The target is Fdx4, from Desulfobacterales.

Target sequence: MSYTIKDECIGCEVCKRLCPVDAIYGEKETVQKIDDALCIDCGACGKICPKGAIYDNFGVQCEIVKRSKWDRPRFNLSQCTACLSCVEICPVQCILIPDIETVEKDRLYPYLDDNKICIGCGFCELKCPVEAITMIS

Starting nanobody, numbered sequentially rather than by an antibody scheme: QVQLVESGGGLVQAGGSLRLSCAASGYSIKYLNMGWYRQAPGKERELVAGIYARGGETYYADSVKGRFTISRDNAKNTVYLQMNSLKPEDTAVYYCAAVDIFDPREMYWGQGTQVTVSS

Co-folded model of the target and the binder:
Amino acid sequence: MSYTIKDECIGCEVCKRLCPVDAIYGEKETVQKIDDALCIDCGACGKICPKGAIYDNFGVQCEIVKRSKWDRPRFNLSQCTACLSCVEICPVQCILIPDIETVEKDRLYPYLDDNKICIGCGFCELKCPVEAITMIS
Amino acid sequence: QVQLVESGGGLVQAGGSLRLSCAASGYSIKYLNMGWYRQAPGKERELVAGIYARGGETYYADSVKGRFTISRDNAKNTVYLQMNSLKPEDTAVYYCAAVDIFDPREMYWGQGTQVTVSS
Repeated sequence: MSYTIKDECIGCEVCKRLCPVDAIYGEKETVQKIDDALCIDCGACGKICPKGAIYDNFGVQCEIVKRSKWDRPRFNLSQCTACLSCVEICPVQCILIPDIETVEKDRLYPYLDDNKICIGCGFCELKCPVEAITMIS
Repeated sequence: QVQLVESGGGLVQAGGSLRLSCAASGYSIKYLNMGWYRQAPGKERELVAGIYARGGETYYADSVKGRFTISRDNAKNTVYLQMNSLKPEDTAVYYCAAVDIFDPREMYWGQGTQVTVSS
């Protein structure tokens, strides 16, 4: 069960513009809808909705979170194995690897490109096989 | 597919405690949002407690806050519901439920375990 939008929605479309997979649809100023075939459960829409109109997998009403307080990954490179699973899972592609031409080939460690692109979903932390990533605000 | 098996239900006197277990197979609970629902006779199924895969956050219904604790053990692939200070109104069939955060289209359900609280 994906996230759902209920009747508190005023159709402001902030969630639609944020969705990394374009799963949100509807006419302006009407109740928007989430396509459950496209939704990836990132939770970003729930954190941005000014009306609390978005409900999570359990049907729990999501609470708005100020954008500056959204979590971002921090990398512990001493534990990192450079497997790059975090790069592959990131829905907004905000985790990059250095250019191979500028670093030693066995030091292609991930880094956060621009934290204003990150939506705080935590998928990188979850997919890290060695727990080298911690989500912090 | 994810399979969920509940255990630990039974009959208990008011004020007593029970611990429910939900053993998952076919998938790691690390990637599951998991919860406990209950359904009393003649009532709708309701969410009691949830534990989220991302960050390990928990949710509790107001009626059980302070009395129930949800937890997980990834090594045993099992989620628990510790139920303390039980009341007759906690009597219900308790269901374990799970959502795969990478394929959230389905909710997986256990078969349920009966909890009966006598006065």

All structures and outcomes here are computed predictions, and none has been checked by experiment.

## Round 1: Y31L and M107Q

With Y31L in CDR1 and M107Q in CDR3, the nanobody ranked far worse than the starting design, which remained the baseline. Leucine still lay against target L126, and position 107 stayed peripheral. However, neighbouring binder K30 lost its packing and backbone hydrogen bond with L126, and binder N33 left target F58. These indirect losses may have outweighed new packing near target M1 and I40.

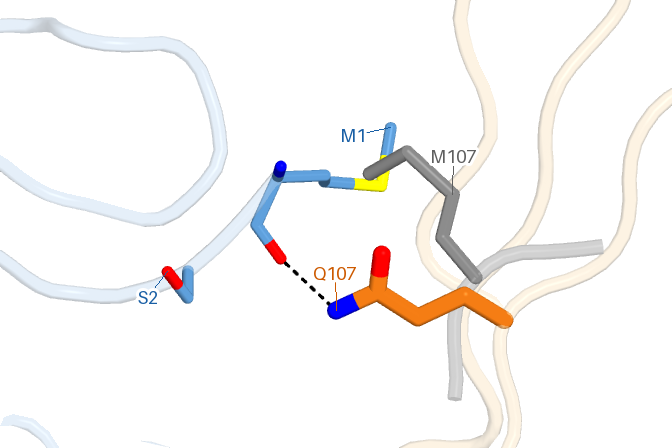
M107Q near target M1 and S2, with the old binder laid onto the new pose, the old side chain gray, the new one orange and target residues blue. Dashes in these pictures mark polar contacts in a single prediction; some don't hold up in repeat predictions, and the text doesn't count them.

## Round 2: Y31F, F102I and R105D

Combining Y31F in CDR1 with F102I and R105D in CDR3 underperformed badly in silico. F31 kept the contact with target L126, and position 105 remained marginal. Binder F102 had rested against target F123 and K127, whereas isoleucine only grazed K127. Losing that broad aromatic surface is a plausible cause, though it was not tested alone.

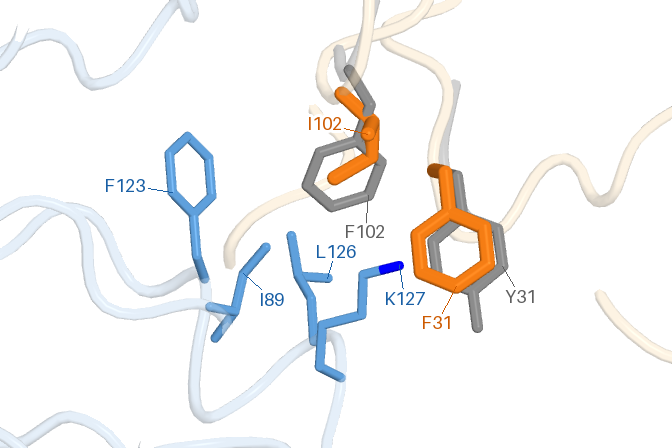
F102I and Y31F with target I89, F123, L126 and K127.

## Round 3: M34F, Y52P and R54F

M34F in CDR1, with Y52P and R54F in CDR2, ranked far lower and yielded no reliable pose. In the baseline, M34 hardly met the target, but Y52 hydrogen-bonded to target D56, and R54 to target Y3 and the backbone of D41 and C42. Neither proline nor phenylalanine can supply such side-chain bonds.

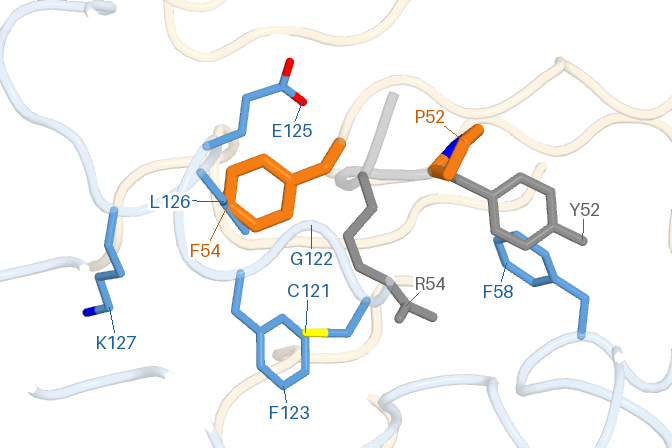
R54F and Y52P laid onto the earlier design's pose, near target F58, C121, F123 and L126.

## Round 4: A53V and I101V

A53V in CDR2 and I101V in CDR3 together ranked better and became the baseline. Both positions went from brushing target L126 to packing against it, while binder K30 and Y31 let go of it. Binder R105 also gained a backbone hydrogen bond with target M1. Compact hydrophobic side chains seem to suit the leucine, although the credit cannot be divided.

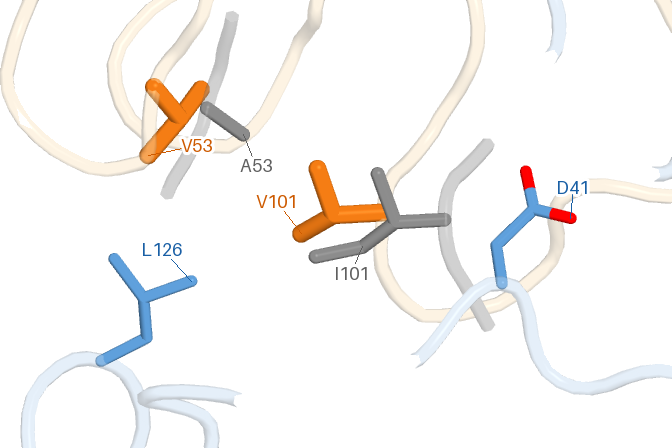
I101V and A53V with target D41 and L126.

## Round 5: V101Y, F102V and E106W

The CDR3 edits V101Y, F102V and E106W ranked much worse. Tyrosine added a hydrogen bond to the target C121 backbone and reached F123, while position 106 stayed peripheral. But V102 gave up the patch that phenylalanine had covered, target I89, F123, L126 and K127, and binder R105 lost its bond to M1. The gains at 101 apparently could not compensate.

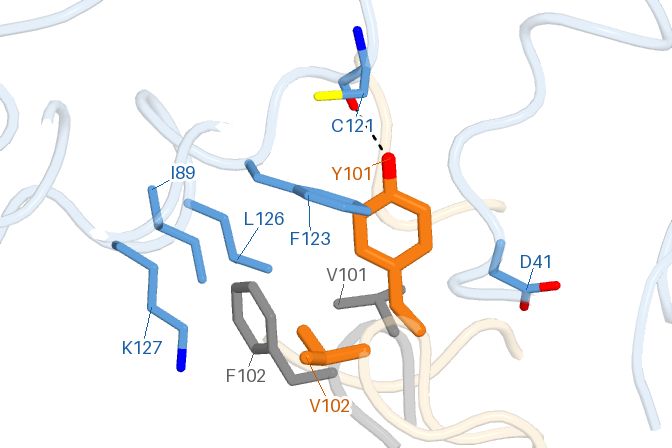
V101Y and F102V with target I89, C121, F123, L126 and K127.

## Round 6: Y52R

On its own, Y52R in CDR2 ranked far below the baseline. Arginine replaced tyrosine's hydrogen bond to target D56 with a salt bridge and also bonded to N57. Yet the pose shifted, pulling binder N33 and Y37 off target F58, and binder V99 off N57. The charge pair seems to have cost too much surrounding packing.

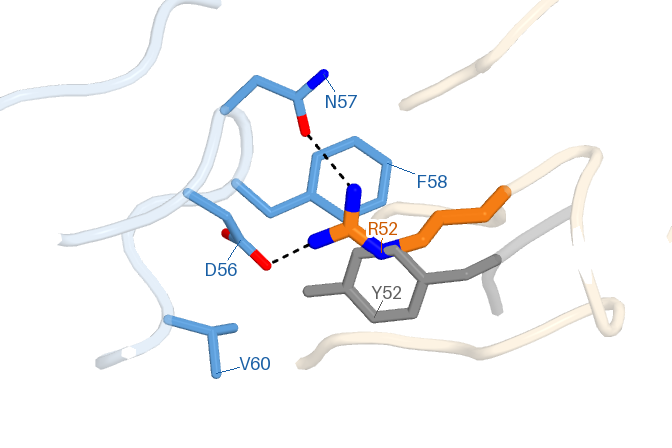
Y52R with target D56, N57, F58 and V60.

## Round 7: G56R

G56R in CDR2 outperformed the baseline in silico and was carried forward. Glycine had made no lasting contact, and arginine only skimmed target D56, V60, Q61 and E63. Its positive charge may suit those acidic neighbours, or the benefit may have been indirect, since binder N33 gained a hydrogen bond to target N57 and binder R54 settled against F123.

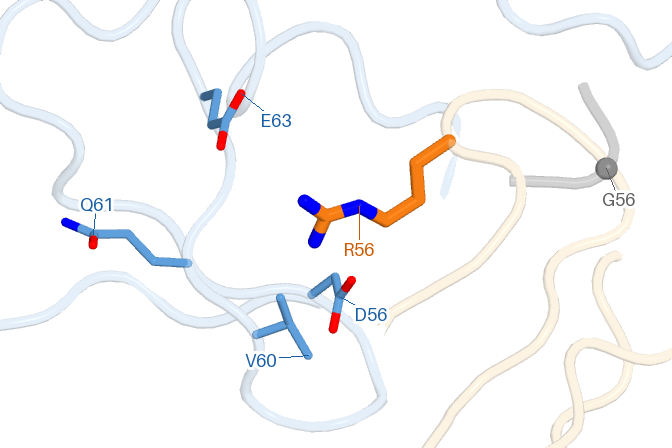
G56R near target D56, V60, Q61 and E63, with the old binder laid onto the new pose.

## Round 8: G35P and F102I

Pairing G35P in CDR1 with F102I in CDR3 ranked much lower. Proline made closer contact with target F58, but binder Y37 lost its own, and hydrogen bonds to target N57 and C42 disappeared. Of phenylalanine's partners, I102 kept only L126. This again suggests that a smaller aliphatic residue cannot span the patch, though proline may also have strained the backbone.

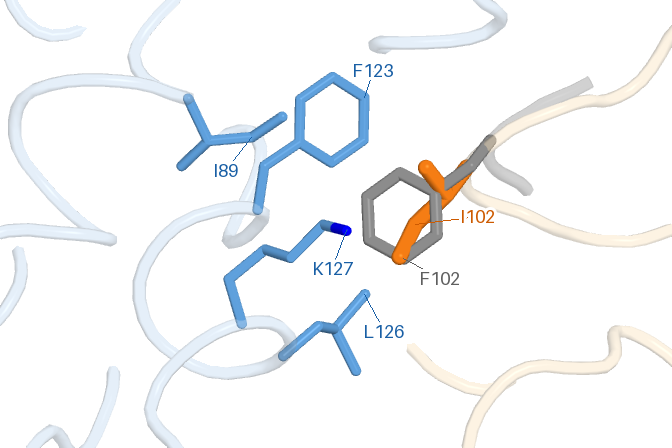
F102I with target I89, F123, L126 and K127.

## Round 9: Y52R, R54Q and G55P

Three CDR2 edits, Y52R, R54Q and G55P, ranked higher and formed the new baseline. R52 made a salt bridge with target D56 and hydrogen bonds to Y3 and N57. Q54 kept arginine's bonds to the target C42 and C121 backbone, losing the one to D41, while P55 merely brushed Y3. Elsewhere, binder R56 paired with target E125, and framework Y37 bonded to the F58 backbone.

Y52R had fared badly in round 6, so its value appears to depend on context. Removing the nearby charge at 54 or stiffening the loop with proline might have helped, as might the arginine now present at 56.

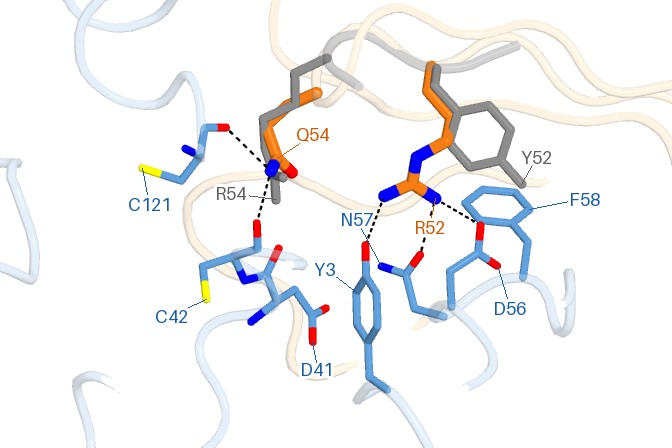
R54Q and Y52R with target Y3, C42, D56, N57 and C121.

## Round 10: K30L and Q54M

K30L in CDR1 plus Q54M in CDR2 underperformed by a wide margin. Position 30 stayed at the fringe of target L126. Methionine lay along target C121, G122, F123 and L126 but lost glutamine's hydrogen bonds to the C42 and C121 backbone. That pocket probably needs a hydrogen-bond donor as well as bulk.

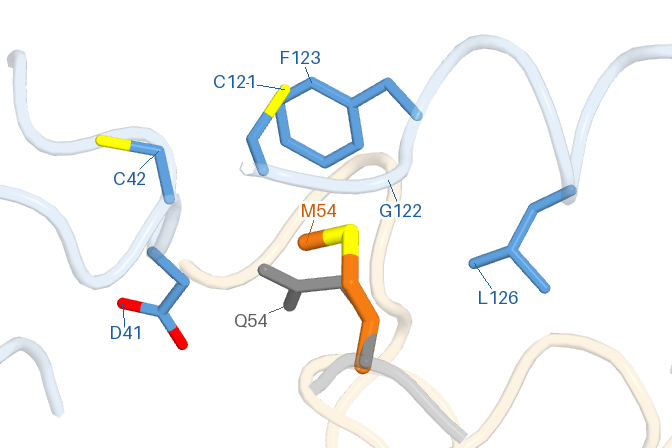
Q54M with target C42, C121, G122, F123 and L126.

## Round 11: N33G and V53N

The variant carrying N33G in CDR1 and V53N in CDR2 ranked far worse, with no dependable placement on the target. N33 had leaned on target F58, and V53 on L126. Glycine removes one side chain and asparagine makes the other polar, so both hydrophobic contacts may have suffered.

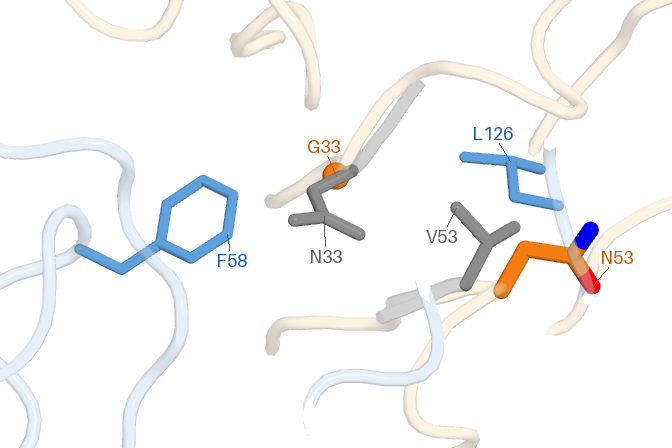
N33G and V53N with target F58 and L126.

## Round 12: A97S, F102Y and R105V

A steep drop in rank followed A97S, F102Y and R105V in CDR3, and the complex could not be modelled with confidence. A97 had been marginal, and R105 had bonded to target M1 through its backbone. Tyrosine's hydroxyl might fit poorly in the largely nonpolar patch under F102, but no new contacts were available to support that reading.

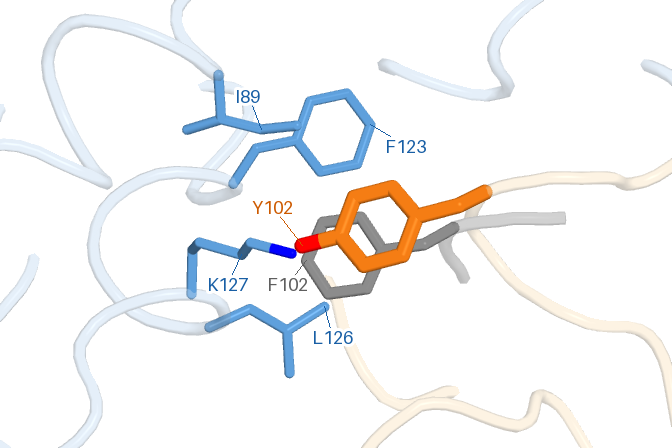
F102Y with target I89, F123, L126 and K127.

## Round 13: V99D

The single CDR3 edit V99D ranked much worse. Valine had sat against target F58. Aspartate gave that up for a hydrogen bond to N57 and brought its negative charge close to target D41. Binder Q54 also lost its bonds to C42 and C121, while gaining one to E125. Charge repulsion and lost packing are the likely causes.

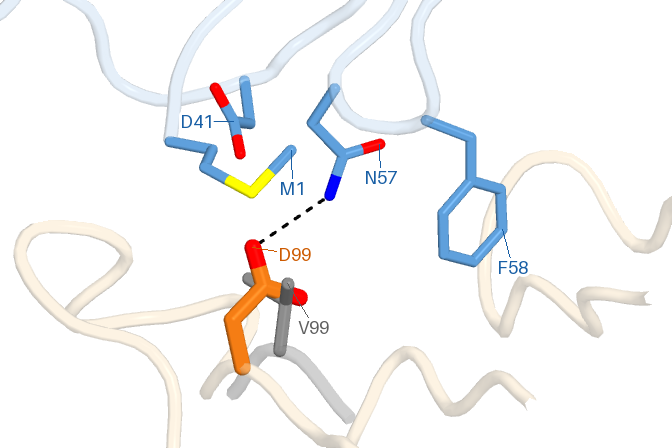
V99D with target M1, D41, N57 and F58.

## Round 14: R56S, V99T and V101Y

R56S in CDR2, together with V99T and V101Y in CDR3, ranked far lower and left the pose uncertain. Serine cannot reproduce arginine's salt bridge with target E125. Threonine puts a hydroxyl where valine met target F58, and tyrosine is much bulkier than the valine beside F123 and L126. Any of these could have contributed.

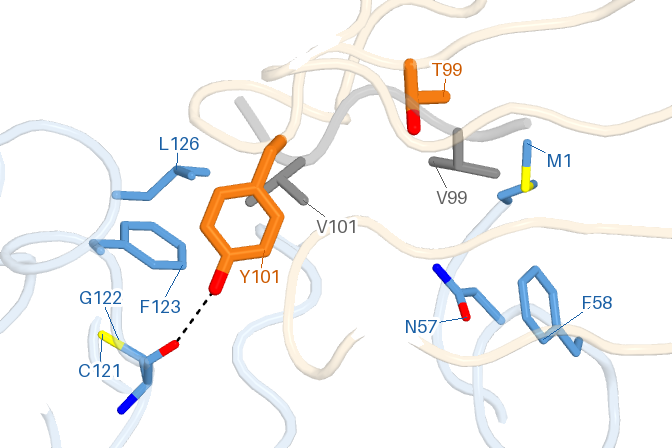
V101Y and V99T with target N57, F58, F123 and L126.

## Round 15: Y59G, V101Y and R105T

Y59G in CDR2 with V101Y and R105T in CDR3 greatly underperformed in silico, again without a trustworthy pose. Glycine removed the ring that had covered target V60, and the backbone bond from 105 to target M1 could no longer be assessed. V101Y had now appeared in three poorly ranked variants, but always with other edits, so crowding there remained only a suspicion.

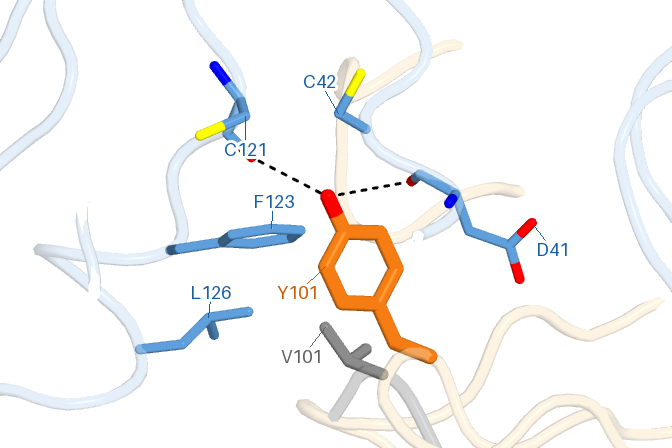
V101Y with target D41, C42, C121, F123 and L126.

## Round 16: R56Y

Changing only R56Y in CDR2 ranked far worse. The salt bridge with target E125 vanished, and tyrosine found no stable partner. The pose moved, and binder N33 and Y37 lost their hold on target F58. This suggests that the charge pair helped keep the baseline's whole interface aligned.

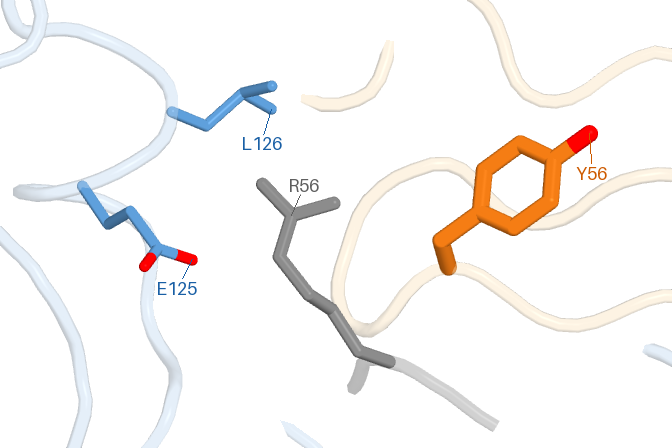
R56Y near target E125 and L126.

## Round 17: N33I, M34Q and V53M

With N33I and M34Q in CDR1 and V53M in CDR2, the design ranked much lower. Locally little changed: I33 still met target F58, M53 still met L126, and position 34 stayed marginal. However, the binder shifted, breaking Y37's contacts with F58 and R52's salt bridge with target D56. The bulkier side chains may have displaced it.

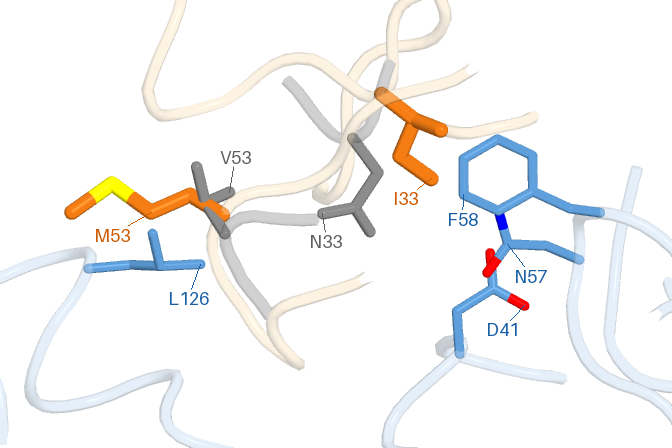
N33I and V53M with target D41, N57, F58 and L126.

## Round 18: Y31I, N33Y and Q54M

Y31I and N33Y in CDR1, combined with Q54M in CDR2, ranked far below the baseline and produced no convincing pose. Y31 had only skirted target L126. Tyrosine at 33 may have crowded target F58, and methionine again lacked the amide that had bonded to the target C42 and C121 backbone.

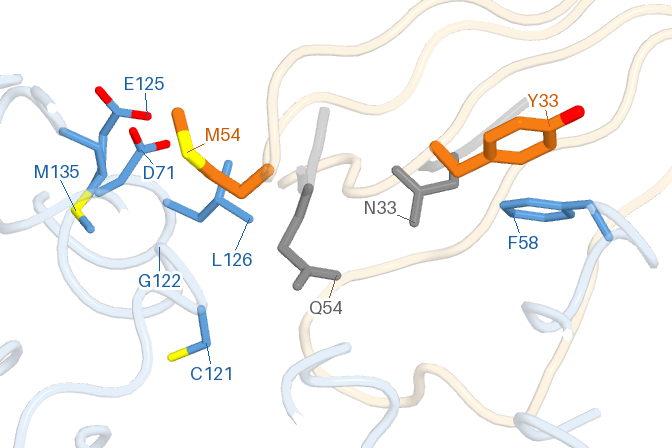
Q54M and N33Y with target F58, C121, G122, E125 and L126.

## The final design and what the target favors

The best design was the baseline from round 9, carrying Y52R, A53V, R54Q, G55P, G56R and I101V. It ranked far better than the start, with a confidently predicted interface.

Final sequence: QVQLVESGGGLVQAGGSLRLSCAASGYSIKYLNMGWYRQAPGKERELVAGIRVQPRETYYADSVKGRFTISRDNAKNTVYLQMNSLKPEDTAVYYCAAVDVFDPREMYWGQGTQVTVSS

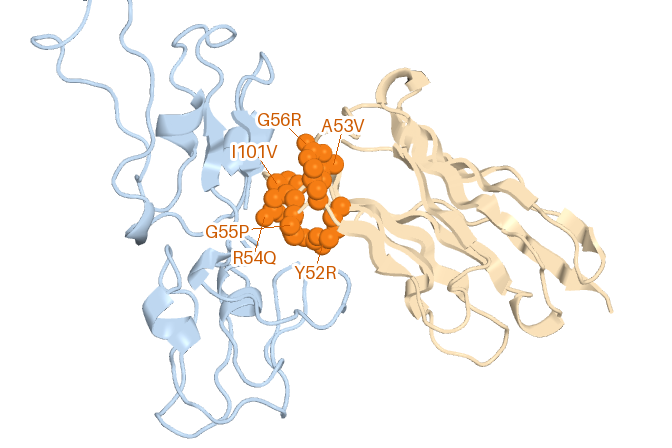
The whole final complex, with the target pale blue, the binder pale orange and side chains that differ from the start as orange spheres.

The predictions favor covering two hydrophobic areas of Fdx4. Around target F123 and L126, they favor phenylalanine at binder 102 and compact valines at 53 and 101. Around target F58, they favor keeping binder N33, Y37, L47, V99 and M107, with Y59 against nearby target V60. The backbone of binder 104 and 105 adds hydrogen bonds to target M1.

In CDR2, the models favor a hydrogen-bond donor such as glutamine at 54 for the target backbone, and arginine at 56 for target E125. Arginine at 52 suited target D56 only alongside the other CDR2 edits.

The predictions argue most directly against an acid at binder 99, near target D41, and against trading R56 for tyrosine. Less certainly, because these edits came in combinations, they disfavor replacing F102, a nonpolar residue at 54, and extra bulk at 33 or 101. New contacts tended not to pay off when they disturbed the existing hold on target F58.